Antibody Fv variants against a Pseudomonas glutamine amidotransferase type-2 domain-containing protein

The target was a glutamine amidotransferase type-2 domain-containing protein from Pseudomonas.

Target sequence, which may be a single domain of the protein: MCGITAYIANNPPGGDTMNHYQQLIADEILSVRGQKDYCLQVLSAGGLQSWESKEYSDLVEEYDQKLKGLNERLPAAG

Starting Fv, with the heavy and light chains each numbered sequentially: VH: QVQLVQSGAEVKKPGASVKVSCKAFGYTNIHLFDHWVRQAPGQGLEWVGWILPSSGRTNYAQKFQGRVTMTRDTSISTAYMELSRLRSDDTAVYYCARDSQFGAGMAIWGQGTMVTVSS VL: DIQMTQSPSSVSASVGDRVTIACRASESVSNFVNWYQQRPGKAPQLLIYAASNLQSGVPSRFSGSGSGTDFTLTINSLQPEDFATYYCQQTDDKPPTFGGGTKLEIK

Computed backbone of the complex, before any changes:
Amino acid sequence: MCGITAYIANNPPGGDTMNHYQQLIADEILSVRGQKDYCLQVLSAGGLQSWESKEYSDLVEEYDQKLKGLNERLPAAG
Amino acid sequence: QVQLVQSGAEVKKPGASVKVSCKAFGYTNIHLFDHWVRQAPGQGLEWVGWILPSSGRTNYAQKFQGRVTMTRDTSISTAYMELSRLRSDDTAVYYCARDSQFGAGMAIWGQGTMVTVSS
Amino acid sequence: DIQMTQSPSSVSASVGDRVTIACRASESVSNFVNWYQQRPGKAPQLLIYAASNLQSGVPSRFSGSGSGTDFTLTINSLQPEDFATYYCQQTDDKPPTFGGGTKLEIK
Repeated sequence: MCGITAYIANNPPGGDTMNHYQQLIADEILSVRGQKDYCLQVLSAGGLQSWESKEYSDLVEEYDQKLKGLNERLPAAG
Repeated sequence: QVQLVQSGAEVKKPGASVKVSCKAFGYTNIHLFDHWVRQAPGQGLEWVGWILPSSGRTNYAQKFQGRVTMTRDTSISTAYMELSRLRSDDTAVYYCARDSQFGAGMAIWGQGTMVTVSS
Repeated sequence: DIQMTQSPSSVSASVGDRVTIACRASESVSNFVNWYQQRPGKAPQLLIYAASNLQSGVPSRFSGSGSGTDFTLTINSLQPEDFATYYCQQTDDKPPTFGGGTKLEIK
């Protein structure tokens, strides 16, 4: 699992094979966005102890950094 | 209804390590925190740390930092606590405990694991 | 660390009595205080969370109150099964610290 992601990061696909590798990256973006959205739902529902709020906020930040890295691996579009 | 079942009692010499397991049975929510709490004989409760199973993120009480490692395997609903470089004042019952919902206390407790450290 | 000072350390009372146990936080913890009961040889059991919310399955003779730094657990009409040690815990800031405990003895 992690090996495929690391391989893609080190060996970006060429133009003719981009559709497959682009789909793998897009699927991971959707997965990470879903995880982030859950954290935001937990935070917005209220009633959290202070340490719960901090941990979920830190997770949102971690997911934002991961999404930034994944988006940088996609070709720029106009 | 969730039930937590811990591994059996352990007797260790100073300097050794111990790893305690805590398996959850029934409905589990990997987005709620797993805590470890210890109690020395005749003493009160002492929080050791927590792990968030969904992310693997941990937080440890400062006195255990560098000696404790908490991990989990969500595929078998099991949390682990490993305490290294044991000394006699680590003798205690070690409990795993779990939140039942956000904003609430530790509602679900394991039966405890006695760890005895003696020469 | 936020210290939780619990008083009294022990109390002896009769069945039917009303008992109040106090817990003081070294700094404000809002309403983030839980109460636990521990019978001899058993794991703790949650009684009260967020200062005043009764955990499911806990008898209504138990109640909690307070906010900020001063919190109480009250047991109305003590029953023989209430012989136990009681702990408060703050969960406003890490580490979530426990009070020293109050041992309740029933005569």

All structures and binding effects described here were computed, and none was measured.

Round 1. Light Lys94→Pro replaced a CDR-L3 lysine that had no consistent contact with the target. The variant ranked about level with the starting design, which remained the reference, the best design so far. The model could not place this variant on the target with confidence, so nothing could be said about what the proline touched or why the exchange made so little difference.

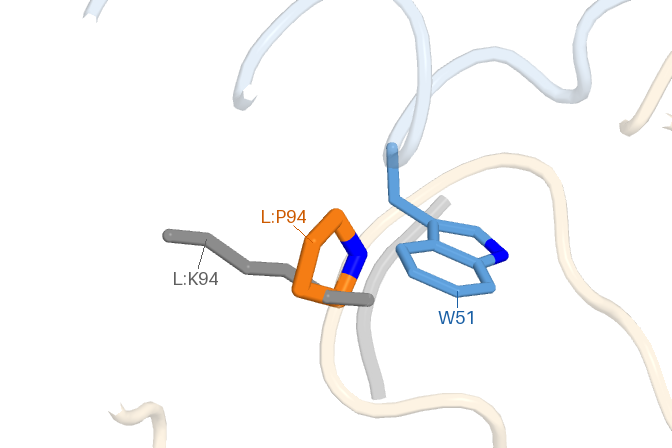
Light Lys94→Pro beside target Trp51, with the old side chain in gray, the new one in orange and the target residue in blue. These views use one predicted model apiece and draw its polar contacts as dashes; the text counts only contacts that most of the models share.

Round 2. Heavy Asn59→His in CDR-H2 was combined with heavy Phe102→Trp in CDR-H3. The asparagine had only grazed target Glu55, whereas the phenylalanine lay against a hydrophobic patch formed by target Val42, Leu48 and Tyr56. The pair was inferior by the score and was dropped. No reliable pose emerged to show the new contacts. The larger indole may have been hard to fit against that patch, but its effect could not be separated from that of the histidine.

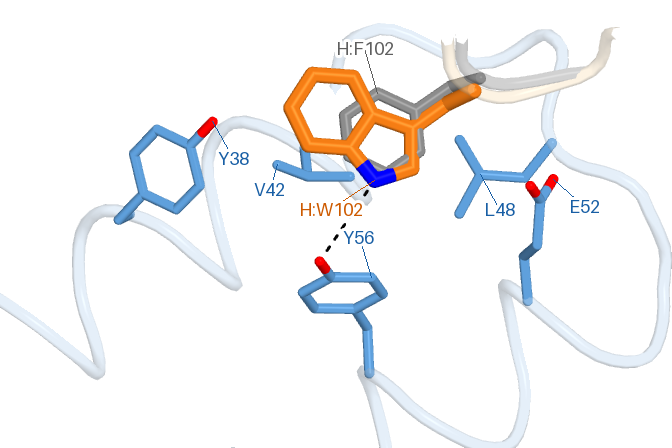
Heavy Phe102→Trp with target Tyr38, Val42, Leu48, Glu52 and Tyr56.

Round 3. Heavy Phe33→Met exchanged a CDR-H1 ring that rested on target Trp51, Glu52, Glu55 and Tyr56, all helical residues. The mutation was expected neither to help nor to hurt, and the reference stayed as it was. Methionine kept only the contact with target Glu55, against which heavy Arg57 now packed as well. A flexible hydrophobic side chain of fair size apparently could stand in for the ring, although the contacts did not explain why the lost packing cost so little.

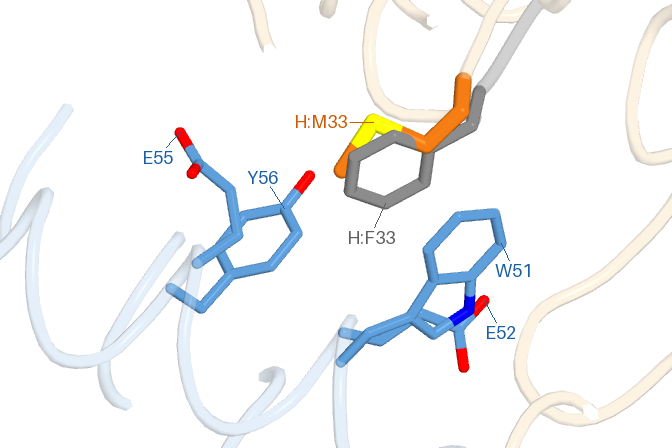
Heavy Phe33→Met with target Trp51, Glu52, Glu55 and Tyr56.

Round 4. Heavy Phe102→Pro removed the CDR-H3 ring that touched target Val42, Leu48 and Tyr56. This was predicted to stabilize the complex greatly, and the variant became the reference. Proline stayed against target Val42 and Tyr56 but no longer reached Leu48. In CDR-H1, heavy Asn29 gained a hydrogen bond to target Tyr38, and heavy His31 gained packing against target Gln35 and Cys39. Meanwhile heavy Arg57 lost its contact with target Leu59. Proline is compact and restricts the backbone, so it may have held CDR-H3 in a shape that let the neighboring loop settle closer to the target.

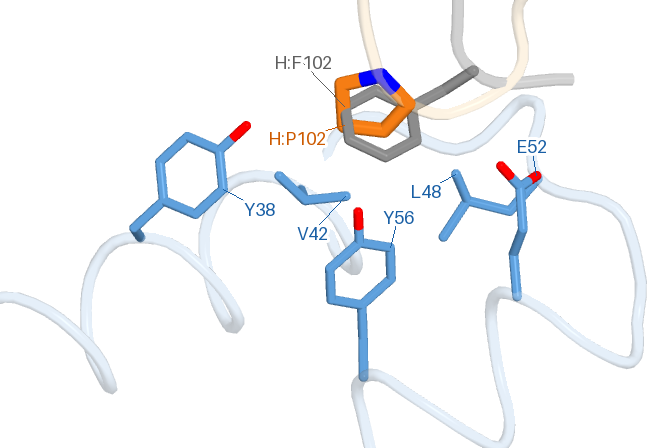
Heavy Phe102→Pro among target Tyr38, Val42, Leu48, Glu52 and Tyr56.

Round 5. Light Lys94→Pro was tried again, now alongside heavy Pro102, with the lysine still lacking a steady partner on the target. The variant ranked higher and was carried forward as the reference. The proline packed against target Trp51, while light Thr91 lost its hydrogen bond to target Gln49. Proline rings often sit well against aromatic side chains, which could account for the gain. Since the same mutation had been neutral in round 1, its value seemed to depend on how the rest of the Fv was seated.

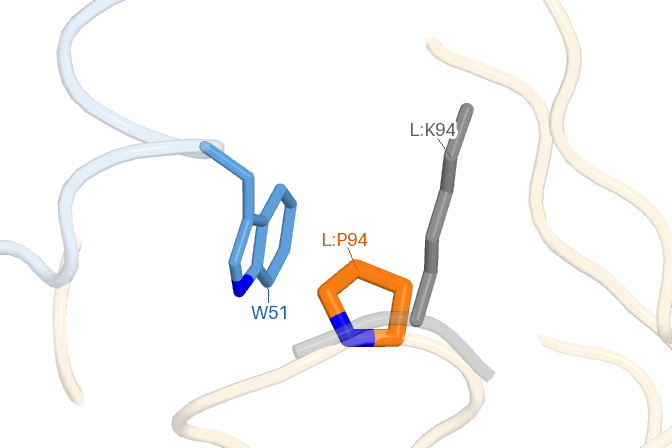
Light Lys94→Pro next to target Trp51.

Round 6. Light Phe32→Tyr added a hydroxyl to the CDR-L1 ring that lay on the target loop residues Leu48 and Gln49. The change was expected to hurt binding and was not kept. Tyrosine touched target Gln49 but not Leu48. Elsewhere, heavy Ser55 met target Leu59, and light Thr91 recovered its hydrogen bond to target Gln49. The new hydroxyl found no hydrogen-bonding partner on the target, so it may have brought unrewarded polarity to a site better suited to a nonpolar group.

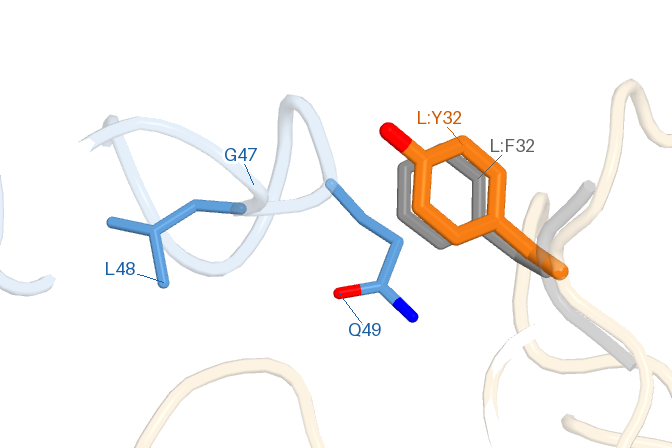
Light Phe32→Tyr with target Gly47, Leu48 and Gln49.

Round 7. Heavy Phe33→Tyr and heavy Gly103→Arg were made together. The phenylalanine had covered target Trp51, Glu52, Glu55 and Tyr56, and the CDR-H3 glycine had bonded through its backbone to target Glu52. The double mutant ranked lower, leaving the reference in place. Tyrosine retained only target Trp51. Arginine preserved the backbone bond, lay along target Gly47 and Leu48, and formed a hydrogen bond to the backbone of target Gly46. Among other shifts, heavy His31 lost a hydrogen bond to target Gln35, heavy Trp50 came off target Glu55, and heavy Leu52 traded target Leu59 for Glu55. The added bulk may have displaced the heavy-chain loops, though neither mutation could be blamed alone.

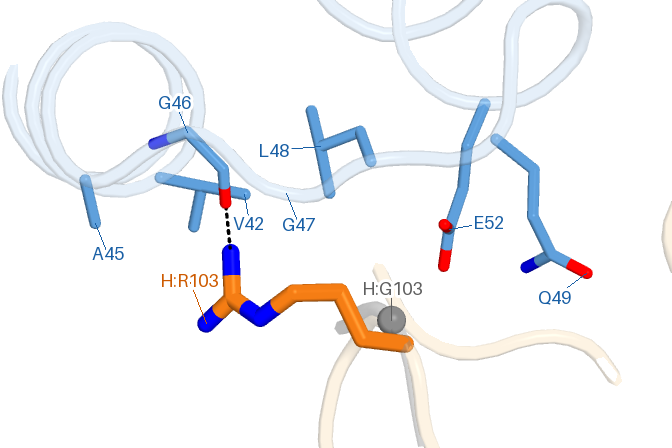
Heavy Gly103→Arg with target Val42, Glu52 and the stretch from Ala45 to Gln49.

Round 8. Heavy Pro102→Val put a small branched side chain where proline had contacted target Val42 and Tyr56. The predicted destabilization was large, and proline was retained. Valine touched both residues and also target Leu48, as phenylalanine had. Heavy His31 lost its hydrogen bond to target Gln35 and its packing with Cys39. Heavy Ser55 and Arg57 replaced heavy Leu52 against target Leu59, and heavy His35 reached target Trp51. With both valine and phenylalanine far behind despite touching more of the patch, proline's advantage probably lay in loop shape and the resulting placement of CDR-H1.

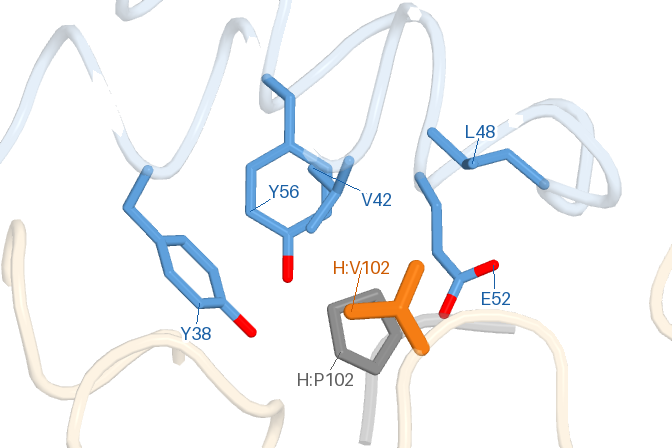
Heavy Pro102→Val with target Tyr38, Val42, Leu48, Glu52 and Tyr56.

Round 9. Heavy His31→Leu altered a CDR-H1 residue that formed hydrogen bonds to target Gln35 and Tyr63, packed against Gln35, Tyr38 and Cys39, and bonded through its backbone to Tyr56. By the score the two designs were roughly equal, so the reference kept histidine. Leucine preserved the backbone bond and rested against target Gln35, Tyr38 and Tyr63. Hydrophobic packing against the tyrosines may have made up for the missing side-chain hydrogen bonds.

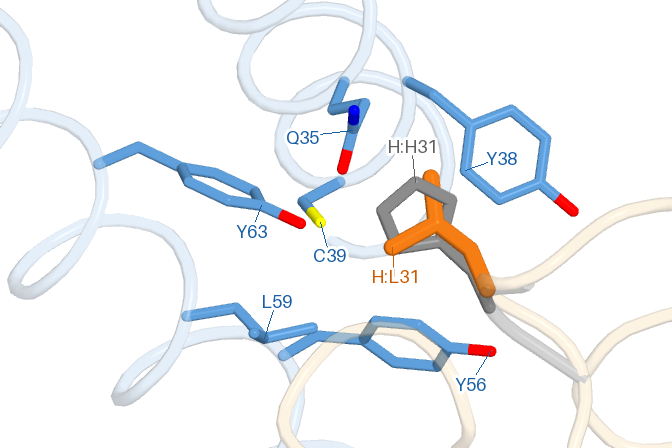
Heavy His31→Leu among target Gln35, Tyr38, Cys39, Tyr56, Leu59 and Tyr63.

Round 10. Heavy Phe33→Ala was paired with light Phe32→Ile. The heavy-chain ring had sat on target Trp51, Glu52, Glu55 and Tyr56, and the light-chain ring on target Leu48 and Gln49. This variant was far inferior by the score and was set aside. Alanine reached only target Trp51, and isoleucine only target Gln49. New contacts appeared between heavy His31 and target Tyr56, heavy Leu52 and target Glu55, and the backbone of light Asp92 and target Ser50. Thinner hydrophobic packing on both chains was a plausible cause of the drop, but each mutation's share was unknown.

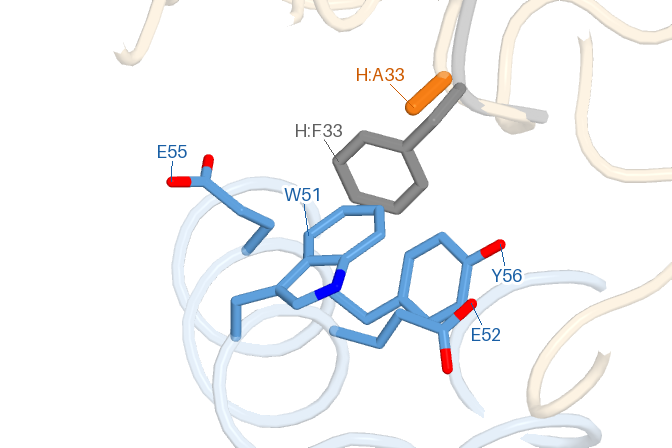
Heavy Phe33→Ala facing target Trp51, Glu52, Glu55 and Tyr56.

Round 11. Light Phe32→Ser substituted a small polar residue for the ring on target Leu48 and Gln49. It ranked far lower, and the reference was unchanged. Serine touched target Gln49 and formed a hydrogen bond with it, but did not reach Leu48. Light Thr91 also bonded to target Gln49, heavy Arg57 gained a salt bridge to target Asp58, and heavy Ser55 took over from heavy Leu52 at target Leu59. The added polar interactions, which must compete with water, apparently could not replace a large nonpolar surface against this loop.

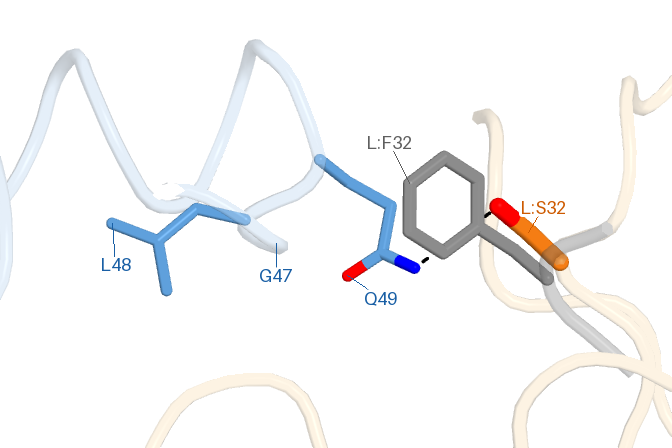
Light Phe32→Ser beside target Gly47, Leu48 and Gln49.

Round 12. Light Asp92→Val replaced a CDR-L3 aspartate in only marginal contact with target Gln49 and Trp51. The mutation was expected to hurt binding badly and went no further. Valine packed against target Ser50 and made backbone hydrogen bonds to Ser50 and to the main chain of Trp51. Light Thr91 regained its bond to target Gln49 but lost its own backbone bond to Trp51. Light Phe32 also left target Leu48, and heavy His31 lost its hydrogen bond to target Gln35. The branched side chain may have changed how CDR-L3 lined up with the target, disturbing contacts well beyond its own position.

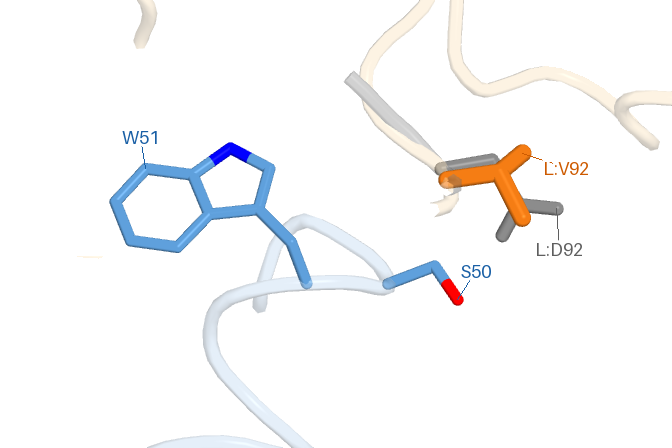
Light Asp92→Val with target Ser50 and Trp51, the old binder overlaid on the new pose.

Round 13. Heavy Ser54→Ala in CDR-H2 came with light Pro96→Leu in CDR-L3. The serine had leaned on target Leu59, and the proline had no lasting target contact. Together they were predicted to stabilize the complex, and the variant became the reference. Alanine kept the contact with target Leu59, while leucine joined light Pro94 against target Trp51. Light Thr91 recovered its hydrogen bond to target Gln49, and heavy His31 lost the one to target Gln35. Alanine may have been a better match for a nonpolar partner, and leucine may have buried more of the tryptophan, but neither mutation was tested alone.

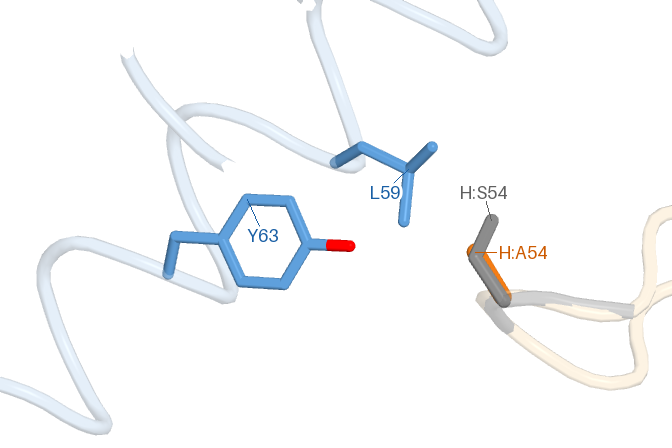
Heavy Ser54→Ala with target Leu59 and Tyr63.

Round 14. Heavy Arg57→Lys changed a CDR-H2 residue that formed salt bridges with target Glu55 and Glu62 and a hydrogen bond to the Glu55 backbone. The ranking hardly moved, and arginine stayed in the reference. Lysine instead paired with target Asp58 and came near the like charge of target Lys54, while heavy Ser55 gained contact with target Leu59. This acidic stretch of helix seemed to offer a positive side chain more than one workable partner.

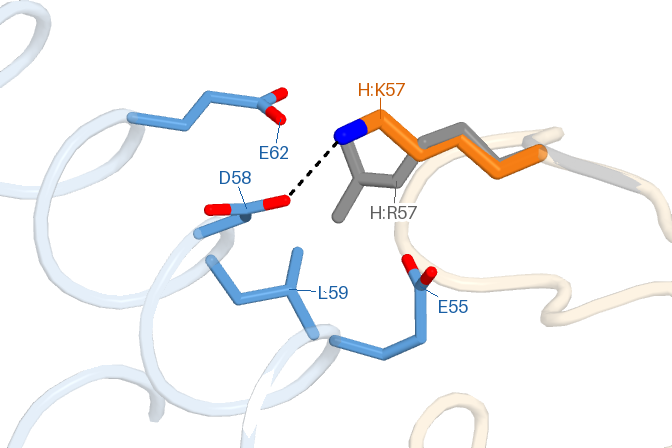
Heavy Arg57→Lys with target Glu55, Asp58, Leu59 and Glu62.

Round 15. Light Phe32→Leu placed an aliphatic side chain where the ring met target Leu48 and Gln49. Predicted stability was essentially unchanged, and the reference kept phenylalanine. Leucine touched only target Gln49, against which light Thr91 now also packed. Heavy Phe33 lost contact with target Tyr56, and heavy Arg57 lost its bond to the backbone of target Glu55. Every replacement of light Phe32 gave up target Leu48, so that loss could not explain their different outcomes. A sizeable nonpolar side chain of suitable shape may have mattered more, although leucine was tested on a later reference than the others.

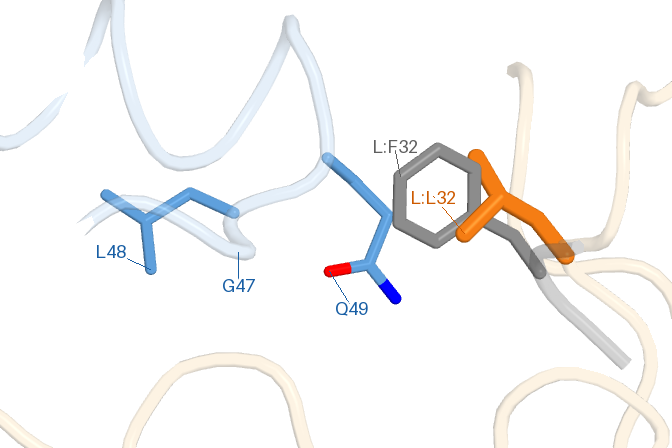
Light Phe32→Leu next to target Gly47, Leu48 and Gln49.

The best design overall was the reference from round 13, carrying heavy Ser54→Ala and Phe102→Pro with light Lys94→Pro and Pro96→Leu. It ranked far higher than the starting Fv, and its interface was predicted with confidence.

Final sequence: VH: QVQLVQSGAEVKKPGASVKVSCKAFGYTNIHLFDHWVRQAPGQGLEWVGWILPASGRTNYAQKFQGRVTMTRDTSISTAYMELSRLRSDDTAVYYCARDSQPGAGMAIWGQGTMVTVSS VL: DIQMTQSPSSVSASVGDRVTIACRASESVSNFVNWYQQRPGKAPQLLIYAASNLQSGVPSRFSGSGSGTDFTLTINSLQPEDFATYYCQQTDDPPLTFGGGTKLEIK

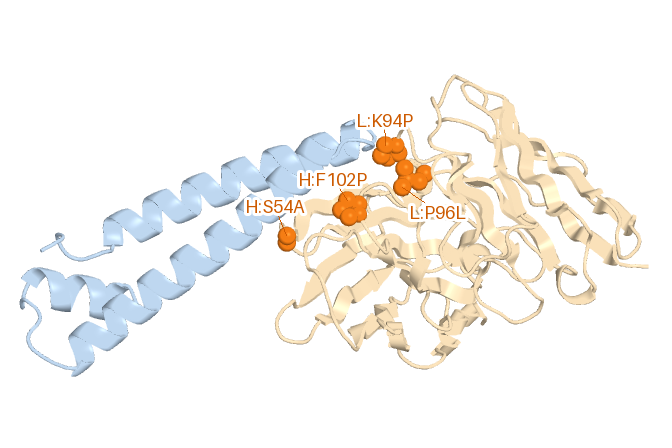
The whole final complex, with the target in pale blue, the binder in pale orange and the side chains that differ from the start as orange spheres.

The predictions favored a compact, rigid residue against target Val42 and Tyr56. Proline at heavy 102 stood well above phenylalanine and valine, and it came with closer engagement of heavy Asn29 and His31 along target Gln35, Tyr38 and Cys39. They also favored nonpolar side chains around target Trp51, supplied by heavy Phe33 and Trp50 and light Pro94 and Leu96. The support for light Leu96 was shared with heavy Ala54, which lay beside heavy Leu52 on target Leu59. Backbone hydrogen bonds from heavy His31 to target Tyr56, heavy Gly103 to target Glu52 and light Thr91 to target Trp51 completed the modelled core.

Other positions allowed some choice. Phenylalanine or leucine served at light 32 against target Gln49, phenylalanine or methionine at heavy 33, histidine or leucine at heavy 31, and arginine or lysine at heavy 57, facing the target's acidic helix. The predictions disfavored serine or tyrosine at light 32 and valine in place of light Asp92. Larger residues at heavy 102 and 103, histidine at heavy 59, tyrosine or alanine at heavy 33, and isoleucine at light 32 appeared only in pairs that ranked lower, so the evidence against each was weaker. Overall, the predictions favored well-seated loops and fitted nonpolar packing over new local contacts that came at the expense of those around them.